The target was a winged helix-turn-helix transcriptional regulator from Demequina.

Target sequence: MADNGPDPTLVVSVFARECTSRALFEDVTGKWASLVLLALDEGPRRFGELRRRVEGVSEKMLSQALKTLEGGGMVARTAHPQSPPRVDYELTELGAQVAARLRGLALLLEDTAAARLSD

Starting minibinder sequence: SDDEEEARRRRNSPEFQELYRRLKESIERRLAERGKLEEYRAAARDAGGNEVDEFQAAAVLLGASDEVFEAIAIFLAGIDDDPAEVLERYLAQ

A model of the two together, with the target as the first chain:
Amino acid sequence: MADNGPDPTLVVSVFARECTSRALFEDVTGKWASLVLLALDEGPRRFGELRRRVEGVSEKMLSQALKTLEGGGMVARTAHPQSPPRVDYELTELGAQVAARLRGLALLLEDTAAARLSD
Amino acid sequence: SDDEEEARRRRNSPEFQELYRRLKESIERRLAERGKLEEYRAAARDAGGNEVDEFQAAAVLLGASDEVFEAIAIFLAGIDDDPAEVLERYLAQ
């Protein structure tokens, strides 16, 4: 019962190319995927709303980012069958945790940029 | 970008236009058969002109699979890949 420490024969690392954690890391650090996660941290959004919120993303790149994030378990597609029917995208629990950490990074960078403008 | 230019070229191709026409006609026919065409038109107005949102609303009304949802988004975005096979299977039903 090794319930408290890492198993020394099982190593999970984002530096290992074939590790699942590496794939997840690459999914969330993609140029558009990270911005999509940040946009969805503001609340559920439909495809067109995401495209407008993430300035510069093409429909192709947005569709790709959403597919990647859905496959990684970060984003869920939610069908709303009532008045009017629509599809929203929203963060999963894991996606929300990732987005919160990305928001911390974004705030640091925004603060850095703001400080440089004061120079 | 090259990807955006490629997407525009595909959207203007005869193959894209024909599949788009067939998809649109099939979806509207199926919605009408189920008495849901007006509900779709309300959803299309709510989508504000975004074709992906419009067809995703139609897919909801028709009970389409996740595979069809993805194929619609990829196809309308002009990505080259082969969602056409999924859409053709859907259209054949």
């Amino acid at each position: 019962m090794a319930d408290n420490g890492p198993d020394p024969t099982l190593v999970v690392s984002v530096f290992a190319r074939e590790c699942t954690s590496r794939a997840l890391f690459e999914d969330v650090t993609g140029k558009w995927a990270s911005l999509v996660l940040l946009a969805l941290d503001e609340g559920p959004r439909r495809f067109g709303e995401l495209r407008r919120r993430v300035e510069g993303v093409s429909e192709k790149m947005l569709s790709q980012a959403l597919k990647t994030l859905e496959g990684g378990g970060m984003v869920a597609r939610t069908a709303h069958p009532q008045s009017p029917p629509r599809v929203d995208y929203e963060l999963t629990e894991l996606g929300a945790q990732v987005a919160a950490r990305l928001r911390g990074l974004a705030l640091l960078l925004e603060d850095t940029a703001a400080a440089r403008l004061s120079d | 970008s090259d990807d955006e230019e490629e997407a525009r070229r595909r959207r203007n191709s005869p193959e894209f236009q024909e599949l788009y026409r067939r998809l649109k006609e099939s979806i509207e026919r199926r919605l009408a058969e189920r008495g849901k065409l007006e509900e779709y038109r309300a959803a299309a107005r709510d989508a504000g002109g975004n074709e992906v949102d419009e067809f995703q609303a139609a897919a909801v009304l028709l009970g389409a699979s996740d595979e069809v949802f993805e194929a619609i988004a990829i196809f309308l975005a002009g990505i080259d890949d082969d969602p056409a096979e999924v859409l053709e299977r859907y259209l054949a039903q």

All structures and binding effects described here were computed, not measured.

The first design carried D53→W, which was predicted to make the binder far inferior to its parent, the starting sequence. On binder helix 4, D53 had formed a salt bridge with target R46, rested against R46 and F47, and hydrogen-bonded to the backbone of F47 and G48. With tryptophan, no reliable binding pose emerged. A small carboxylate suits backbone NH groups beside an arginine, and a bulky neutral ring presumably could not replace it.

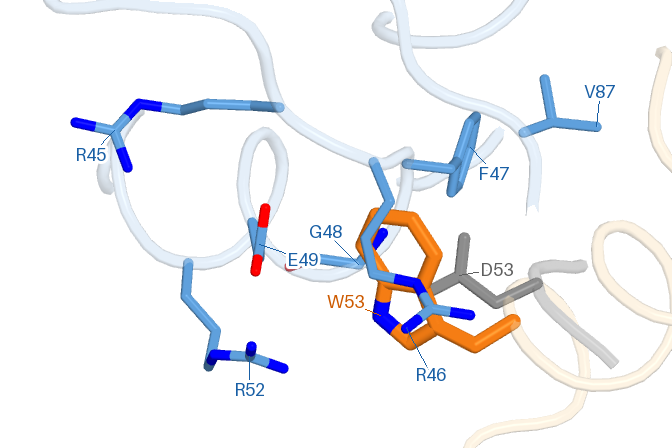
D53→W overlaid on the parent's pose near target R46, F47 and G48, with the old side chain gray, the new one orange and target residues blue. Each close-up shows one of several predicted models, with close polar atoms joined by dashes; the discussion ignores those that don't recur across predictions.

With I27→F + Q56→L included, the binder was expected to outbind the parent, and this design became the new parent. Position 27, on helix 2, had no stable target contact before or after. On helix 4, L56 kept the glutamine's contact with target V87 but lost its hydrogen bond to Y89. Elsewhere, binder D66 gained a backbone hydrogen bond with target R77, and binder I74 settled against target K67. Neither mutation could be credited alone.

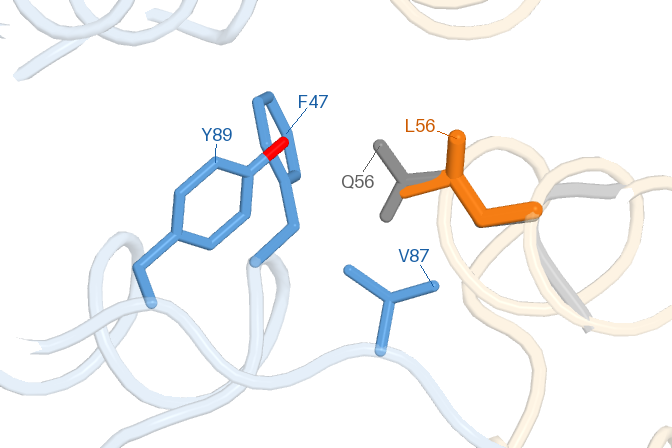
Q56→L beside target F47, V87 and Y89.

Owing to A42→F + A43→V, the modelled complex weakened sharply, and the parent was kept. On helix 3, A42 had grazed target P84 and A43 had lain against P85. The variant could not be placed with confidence, perhaps because this proline loop left little room for larger side chains.

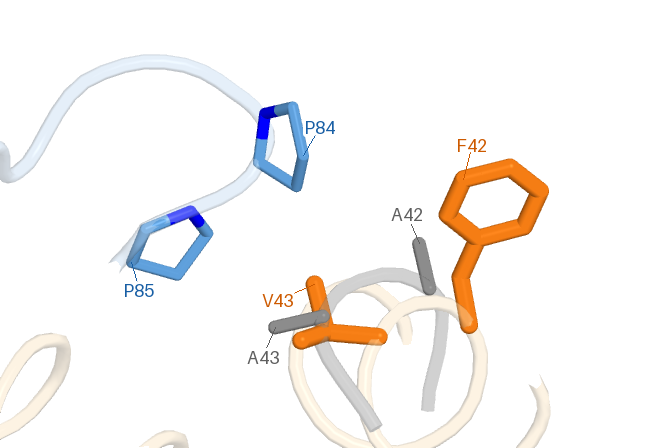
A42→F + A43→V on the parent's pose, with target P84 and P85.

In predicted binding, L56→I + A57→E + V60→I + A73→L left the design far below the parent. Along helix 4, L56 had touched target V87, V60 had covered A79, P81 and P85, and A57 had just reached P85. A73, on helix 5, had brushed target S63. No convincing pose remained. A charge beside that nonpolar patch was one possible cause among the four changes.

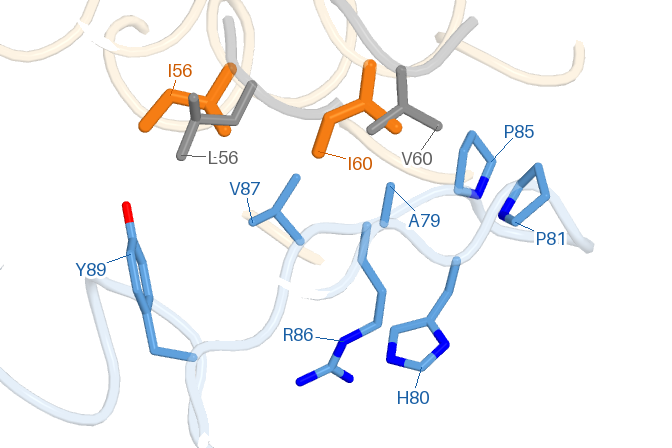
L56→I + V60→I on the parent's pose, near target A79, P81, P85 and V87.

As long as it carried E4→R + D53→S + A57→F + I74→G, the binder was expected to underperform the parent badly, and its placement was uncertain. Binder E4, on helix 1, had contacted target S58, and I74, on helix 5, had contacted target K67. Serine lacked the charge that D53 offered target R46, phenylalanine may have crowded target P85, and glycine tends to destabilize helices.

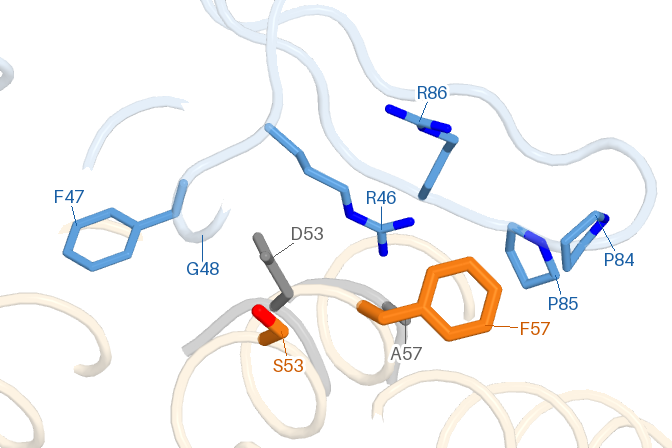
D53→S + A57→F on the parent's pose, with target R46, F47, G48 and P85.

With A43→M + D66→T, the computed complex became much weaker and had no dependable pose. The pair replaced the small alanine against target P85 and the helix 5 aspartate that shared a backbone hydrogen bond with target R77. Crowding at the proline or loss of an acid near the arginine could have been responsible.

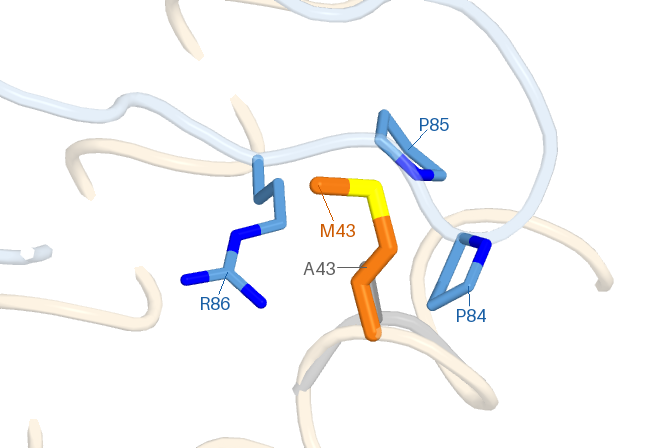
A43→M on the parent's pose, next to target P84, P85 and R86.

For binding the target, D53→Q alone was predicted to be far inferior to the parent. No trustworthy pose replaced the aspartate's network with target R46, F47 and G48. Glutamine can still form hydrogen bonds but is longer and neutral, which suggested that polarity was not enough at this site.

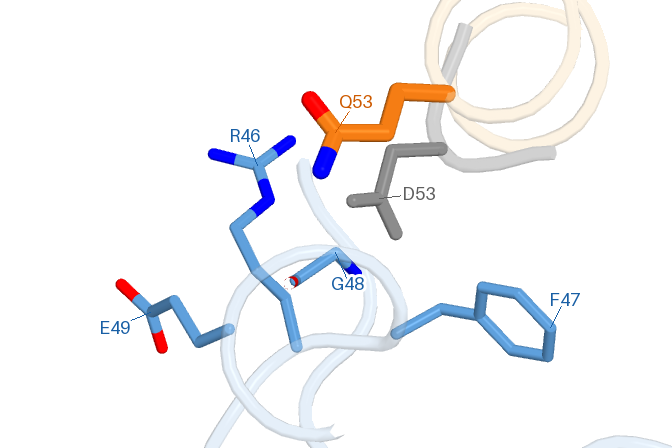
D53→Q on the parent's pose, with target R46, F47 and G48.

A binder containing A77→E was expected to fall far short of the parent. A77, on helix 5, had sat against target E59, and the variant found no well-defined position. The glutamate probably brought too much bulk, a repelling charge, or both to a spot that had accommodated a methyl group.

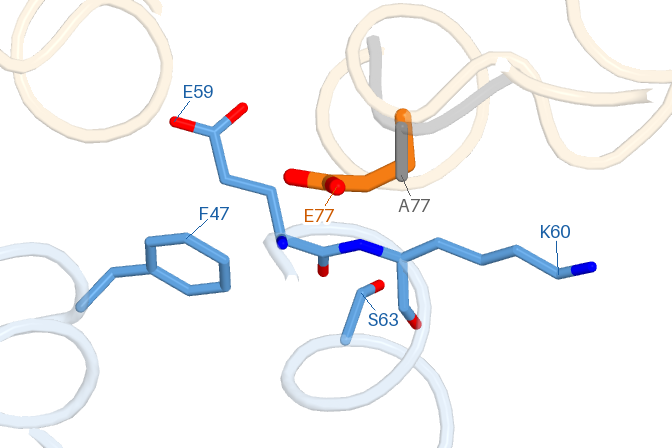
A77→E near target E59, K60 and S63.

As a result of D53→N + A77→Q, the predicted complex weakened greatly, leaving no credible pose. Asparagine kept roughly the shape of D53 but could not form its salt bridge with target R46. Glutamine put a neutral but long side chain beside target E59. The two effects could not be separated.

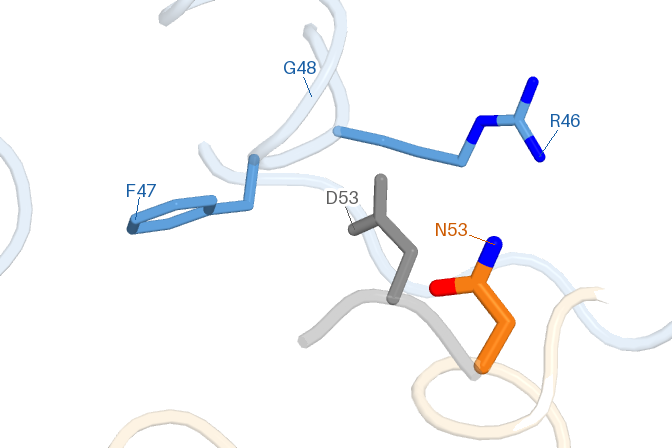
D53→N beside target R46, F47 and G48.

In terms of modelled binding, A43→P + L56→F made the design much poorer than the parent. The old residues had met target P85 and V87, respectively, whereas the variant could not be reliably positioned. Proline may have distorted helix 3, and phenylalanine may have been too large for the space by the target's strand.

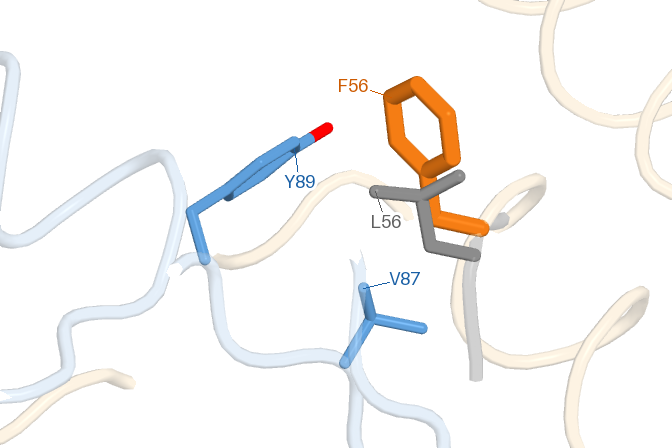
L56→F on the parent's pose, with target V87 and Y89.

With D3→F + A7→Y + A42→G + L61→M in place, the binder was predicted to trail the parent by a wide margin. On helix 1, D3 had leaned on target K60 and A7 had skimmed it. Binder A42 had lightly touched target P84, and L61, on helix 4, had packed against target P85. The pose became uncertain, and the contacts did not single out a cause.

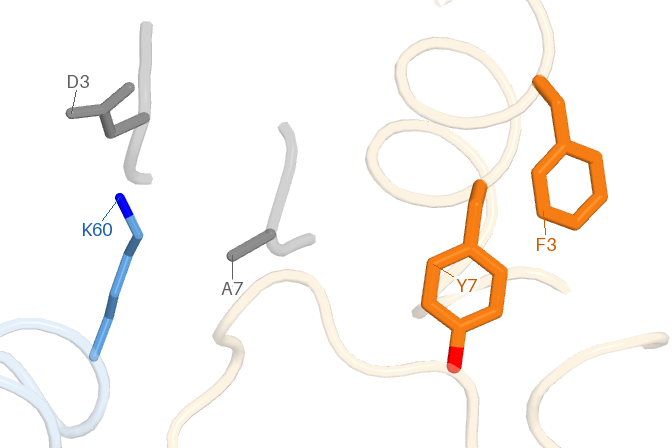
D3→F + A7→Y on the parent's pose, beside target K60.

Owing to F69→L, the computed complex strengthened, and the mutation was carried forward. On helix 5, F69 had lain across target R77 and V87, while leucine kept only the R77 contact. Binder D66 gained a salt bridge with that arginine and binder E70 packed against it, although binder I79 lost contact with target K60. The smaller side chain may have let the neighbouring acids close in around the arginine.

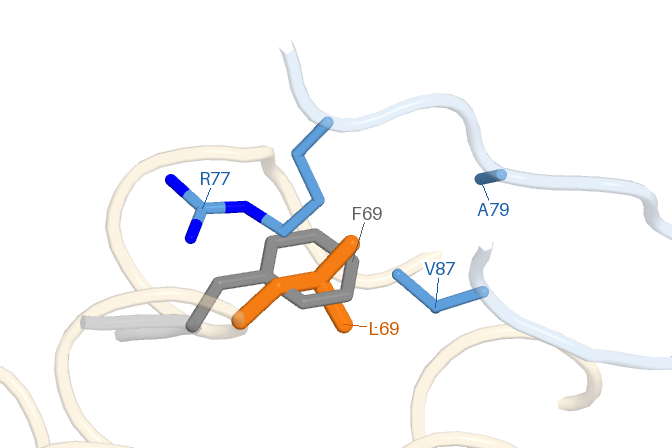
F69→L with target R77, A79 and V87.

As for predicted affinity, D53→N + L61→Q put the design far below the new parent, with no reliable pose. It removed the charge facing target R46 and made a nonpolar contact with target P85 polar. Both designs containing N53 had now fared badly, though each also carried a second mutation.

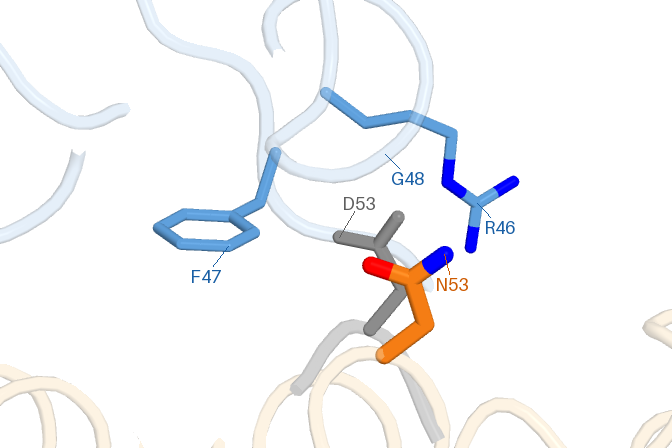
D53→N on the parent's pose, near target R46, F47 and G48.

So long as D3→H + E39→A + V60→L + L69→Y was present, the design was expected to bind far less well than the parent. Binder D3 had contacted target K60, and E39, on helix 3, had only grazed target P81 and P85. Binder V60 had covered target A79 and P81, and binder L69 had met target R77. No clear pose survived, possibly because leucine and tyrosine fitted poorly against the target's strands.

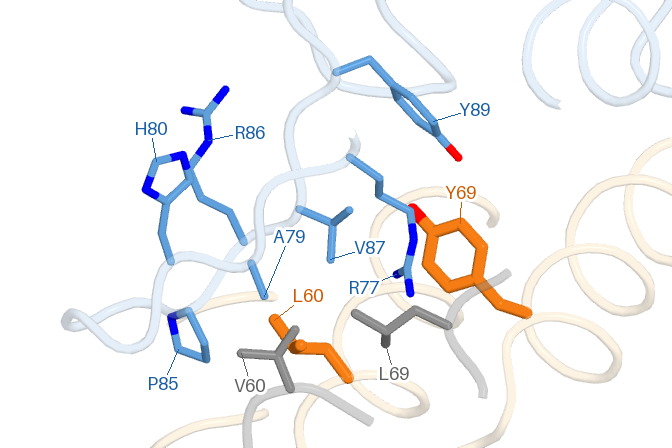
V60→L + L69→Y near target R77, A79, P85 and V87.

Through D3→E + D46→N, the modelled complex weakened severely. On helix 3, D46 had formed a salt bridge with target R46 and touched P84, whereas N46 made only a backbone hydrogen bond with R46. Binder E3 just skimmed target K60 and M61. Binder N50 also lost its hydrogen bond to target E59, and binder D53 and E70 stopped packing against target R46 and R77, respectively. The missing charge at position 46 was a plausible cause, though it was not isolated.

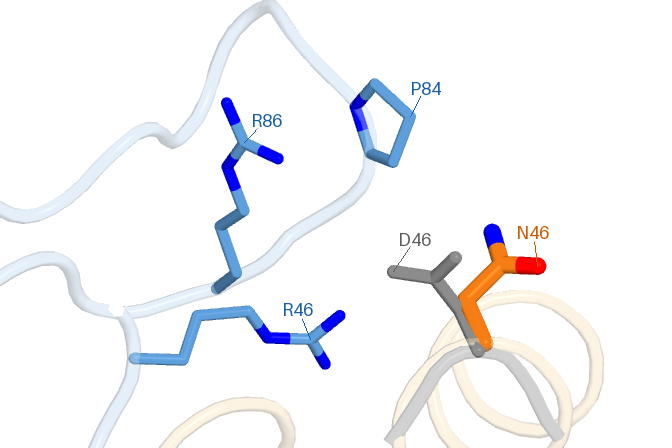
D46→N with target R46, P84 and R86.

In terms of binding the target, N50→D + L56→Q + A73→L + A84→V was predicted to make the binder superior to the parent, and all four were kept. In the loop before helix 4, D50 stayed against target G48 and gained a salt bridge with R51, although a hydrogen bond to target E59 gave way to an encounter between like charges. Binder L73 traded a backbone hydrogen bond with target S63 for packing against F47 and S63. The restored Q56 still touched target V87, and position 84, on helix 6, made no lasting contact. Binder D46, L69 and E70 also regained interactions with target R46, V87 and R77, respectively. The new salt bridge and fuller packing may both have helped.

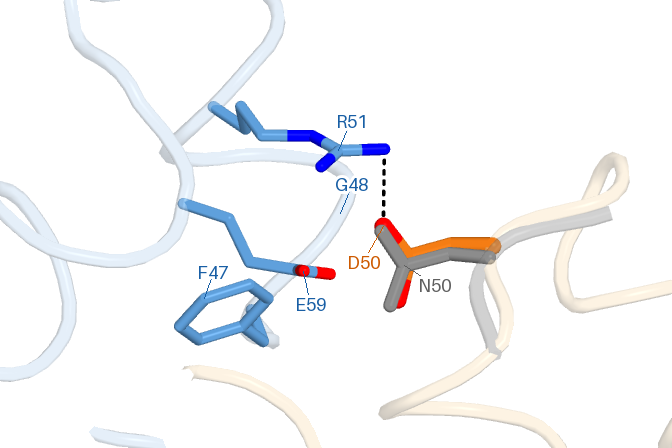
N50→D among target F47, G48, R51 and E59.

With D46→S + G48→D + D66→L + I79→S included, the binder was expected to underperform the parent. S46 kept a backbone hydrogen bond with target R46 but lost the salt bridge and the P84 contact, and L66 merely brushed target R77. In the binder's loops, position 48 lost a faint contact with target R52, and position 79 let go of target S63. Binder D53 no longer packed against target F47. Removing two salt bridges probably contributed to the decline.

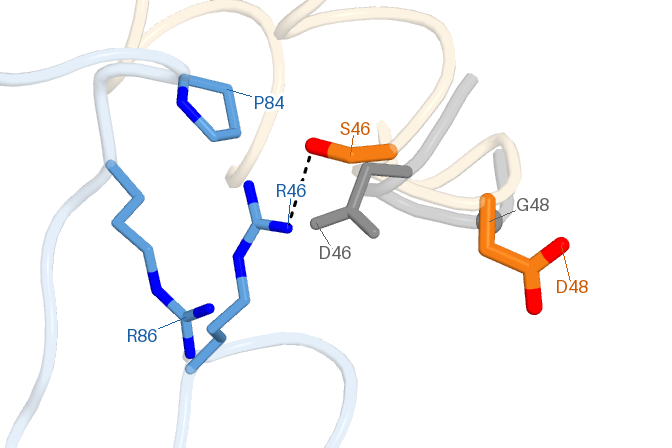
Binder D46→S + G48→D near target R46, P84 and R86.

Owing to E70→D + I79→D, the predicted complex strengthened, and this design became the parent. On helix 5, D70 kept the salt bridge with target R77 but lost its packing there and the bridge with K67, and it remained near the like charge of target E70. Binder D79 replaced packing against target S63 with a hydrogen bond, and binder A77 gained a backbone-to-backbone hydrogen bond with target K60. Binder D53 again lost its packing against target F47. A polar loop may have better suited this polar face of the target's helix.

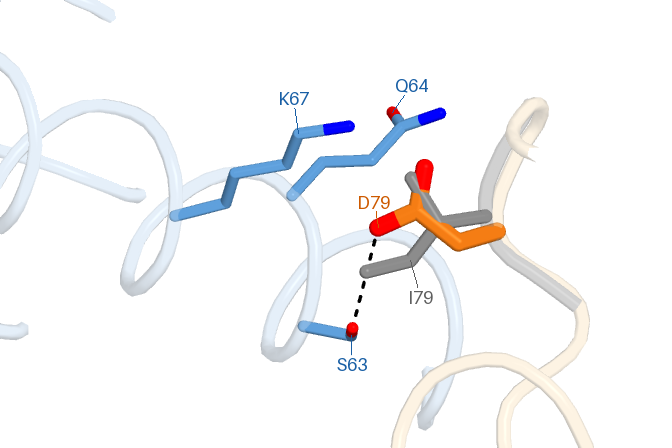
I79→D beside target S63, Q64 and K67.

In computed binding, D53→E + L73→A made the design far inferior to the parent. E53 kept the salt bridge with target R46 and the hydrogen bond to the G48 backbone, but lost the one to F47. A73 gave up target F47 and scarcely reached S63, and binder D66 lost its salt bridge with target R77. New contacts from binder E39 to target P85 and binder Q56 to target Y89 evidently did not compensate. Either the longer acid or the lost leucine could have driven the result.

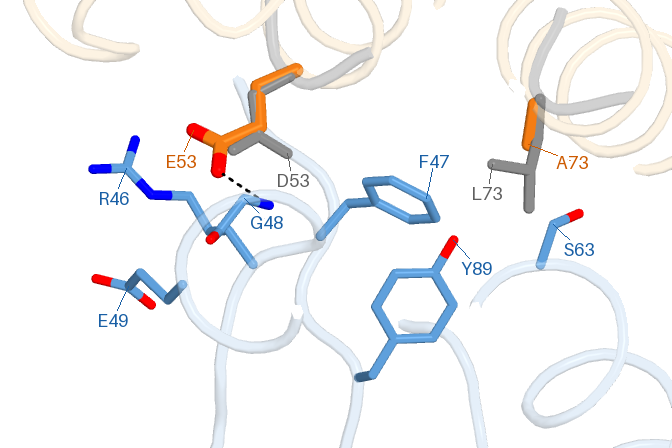
D53→E + L73→A with target R46, F47, G48 and S63.

The best design overall was the one produced by E70→D + I79→D. It differed from the start by I27→F + N50→D + F69→L + E70→D + A73→L + I79→D + A84→V, and was predicted to bind far better, with a confidently modelled interface.

Final sequence: SDDEEEARRRRNSPEFQELYRRLKESFERRLAERGKLEEYRAAARDAGGDEVDEFQAAAVLLGASDEVLDAILIFLAGDDDDPVEVLERYLAQ

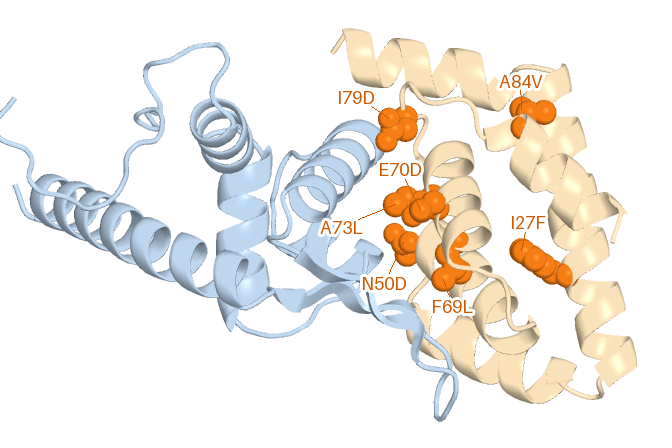
The whole final complex, with the target pale blue, the binder pale orange and the side chains that differ from the start as orange spheres.

Overall, the predictions favored acidic side chains facing the target's arginines and lysines. Binder D53 had the strongest support: it paired with target R46 and the backbone of F47 and G48, and every design that replaced it fared far worse. Binder D46 also engaged R46, binder D50 paired with target R51, and binder D66 and D70 shared target R77. In the loop after helix 5, D79, D80 and D81 met target S63, K60 and K67, respectively, while binder R11 answered the acidic target E59.

Among these charges, the predictions favored modest nonpolar side chains: binder A43, V60 and L61 around the target's proline loop, V52 and L73 against target F47, and leucine over phenylalanine at position 69. Binder position 56 accepted glutamine or leucine against target V87. The predictions argued against replacing binder D53 or putting glutamate at binder position 77, beside target E59. Less firmly, since those mutations came in groups, they also disfavored neutralizing binder D46 or D66 and enlarging binder A43 or A57.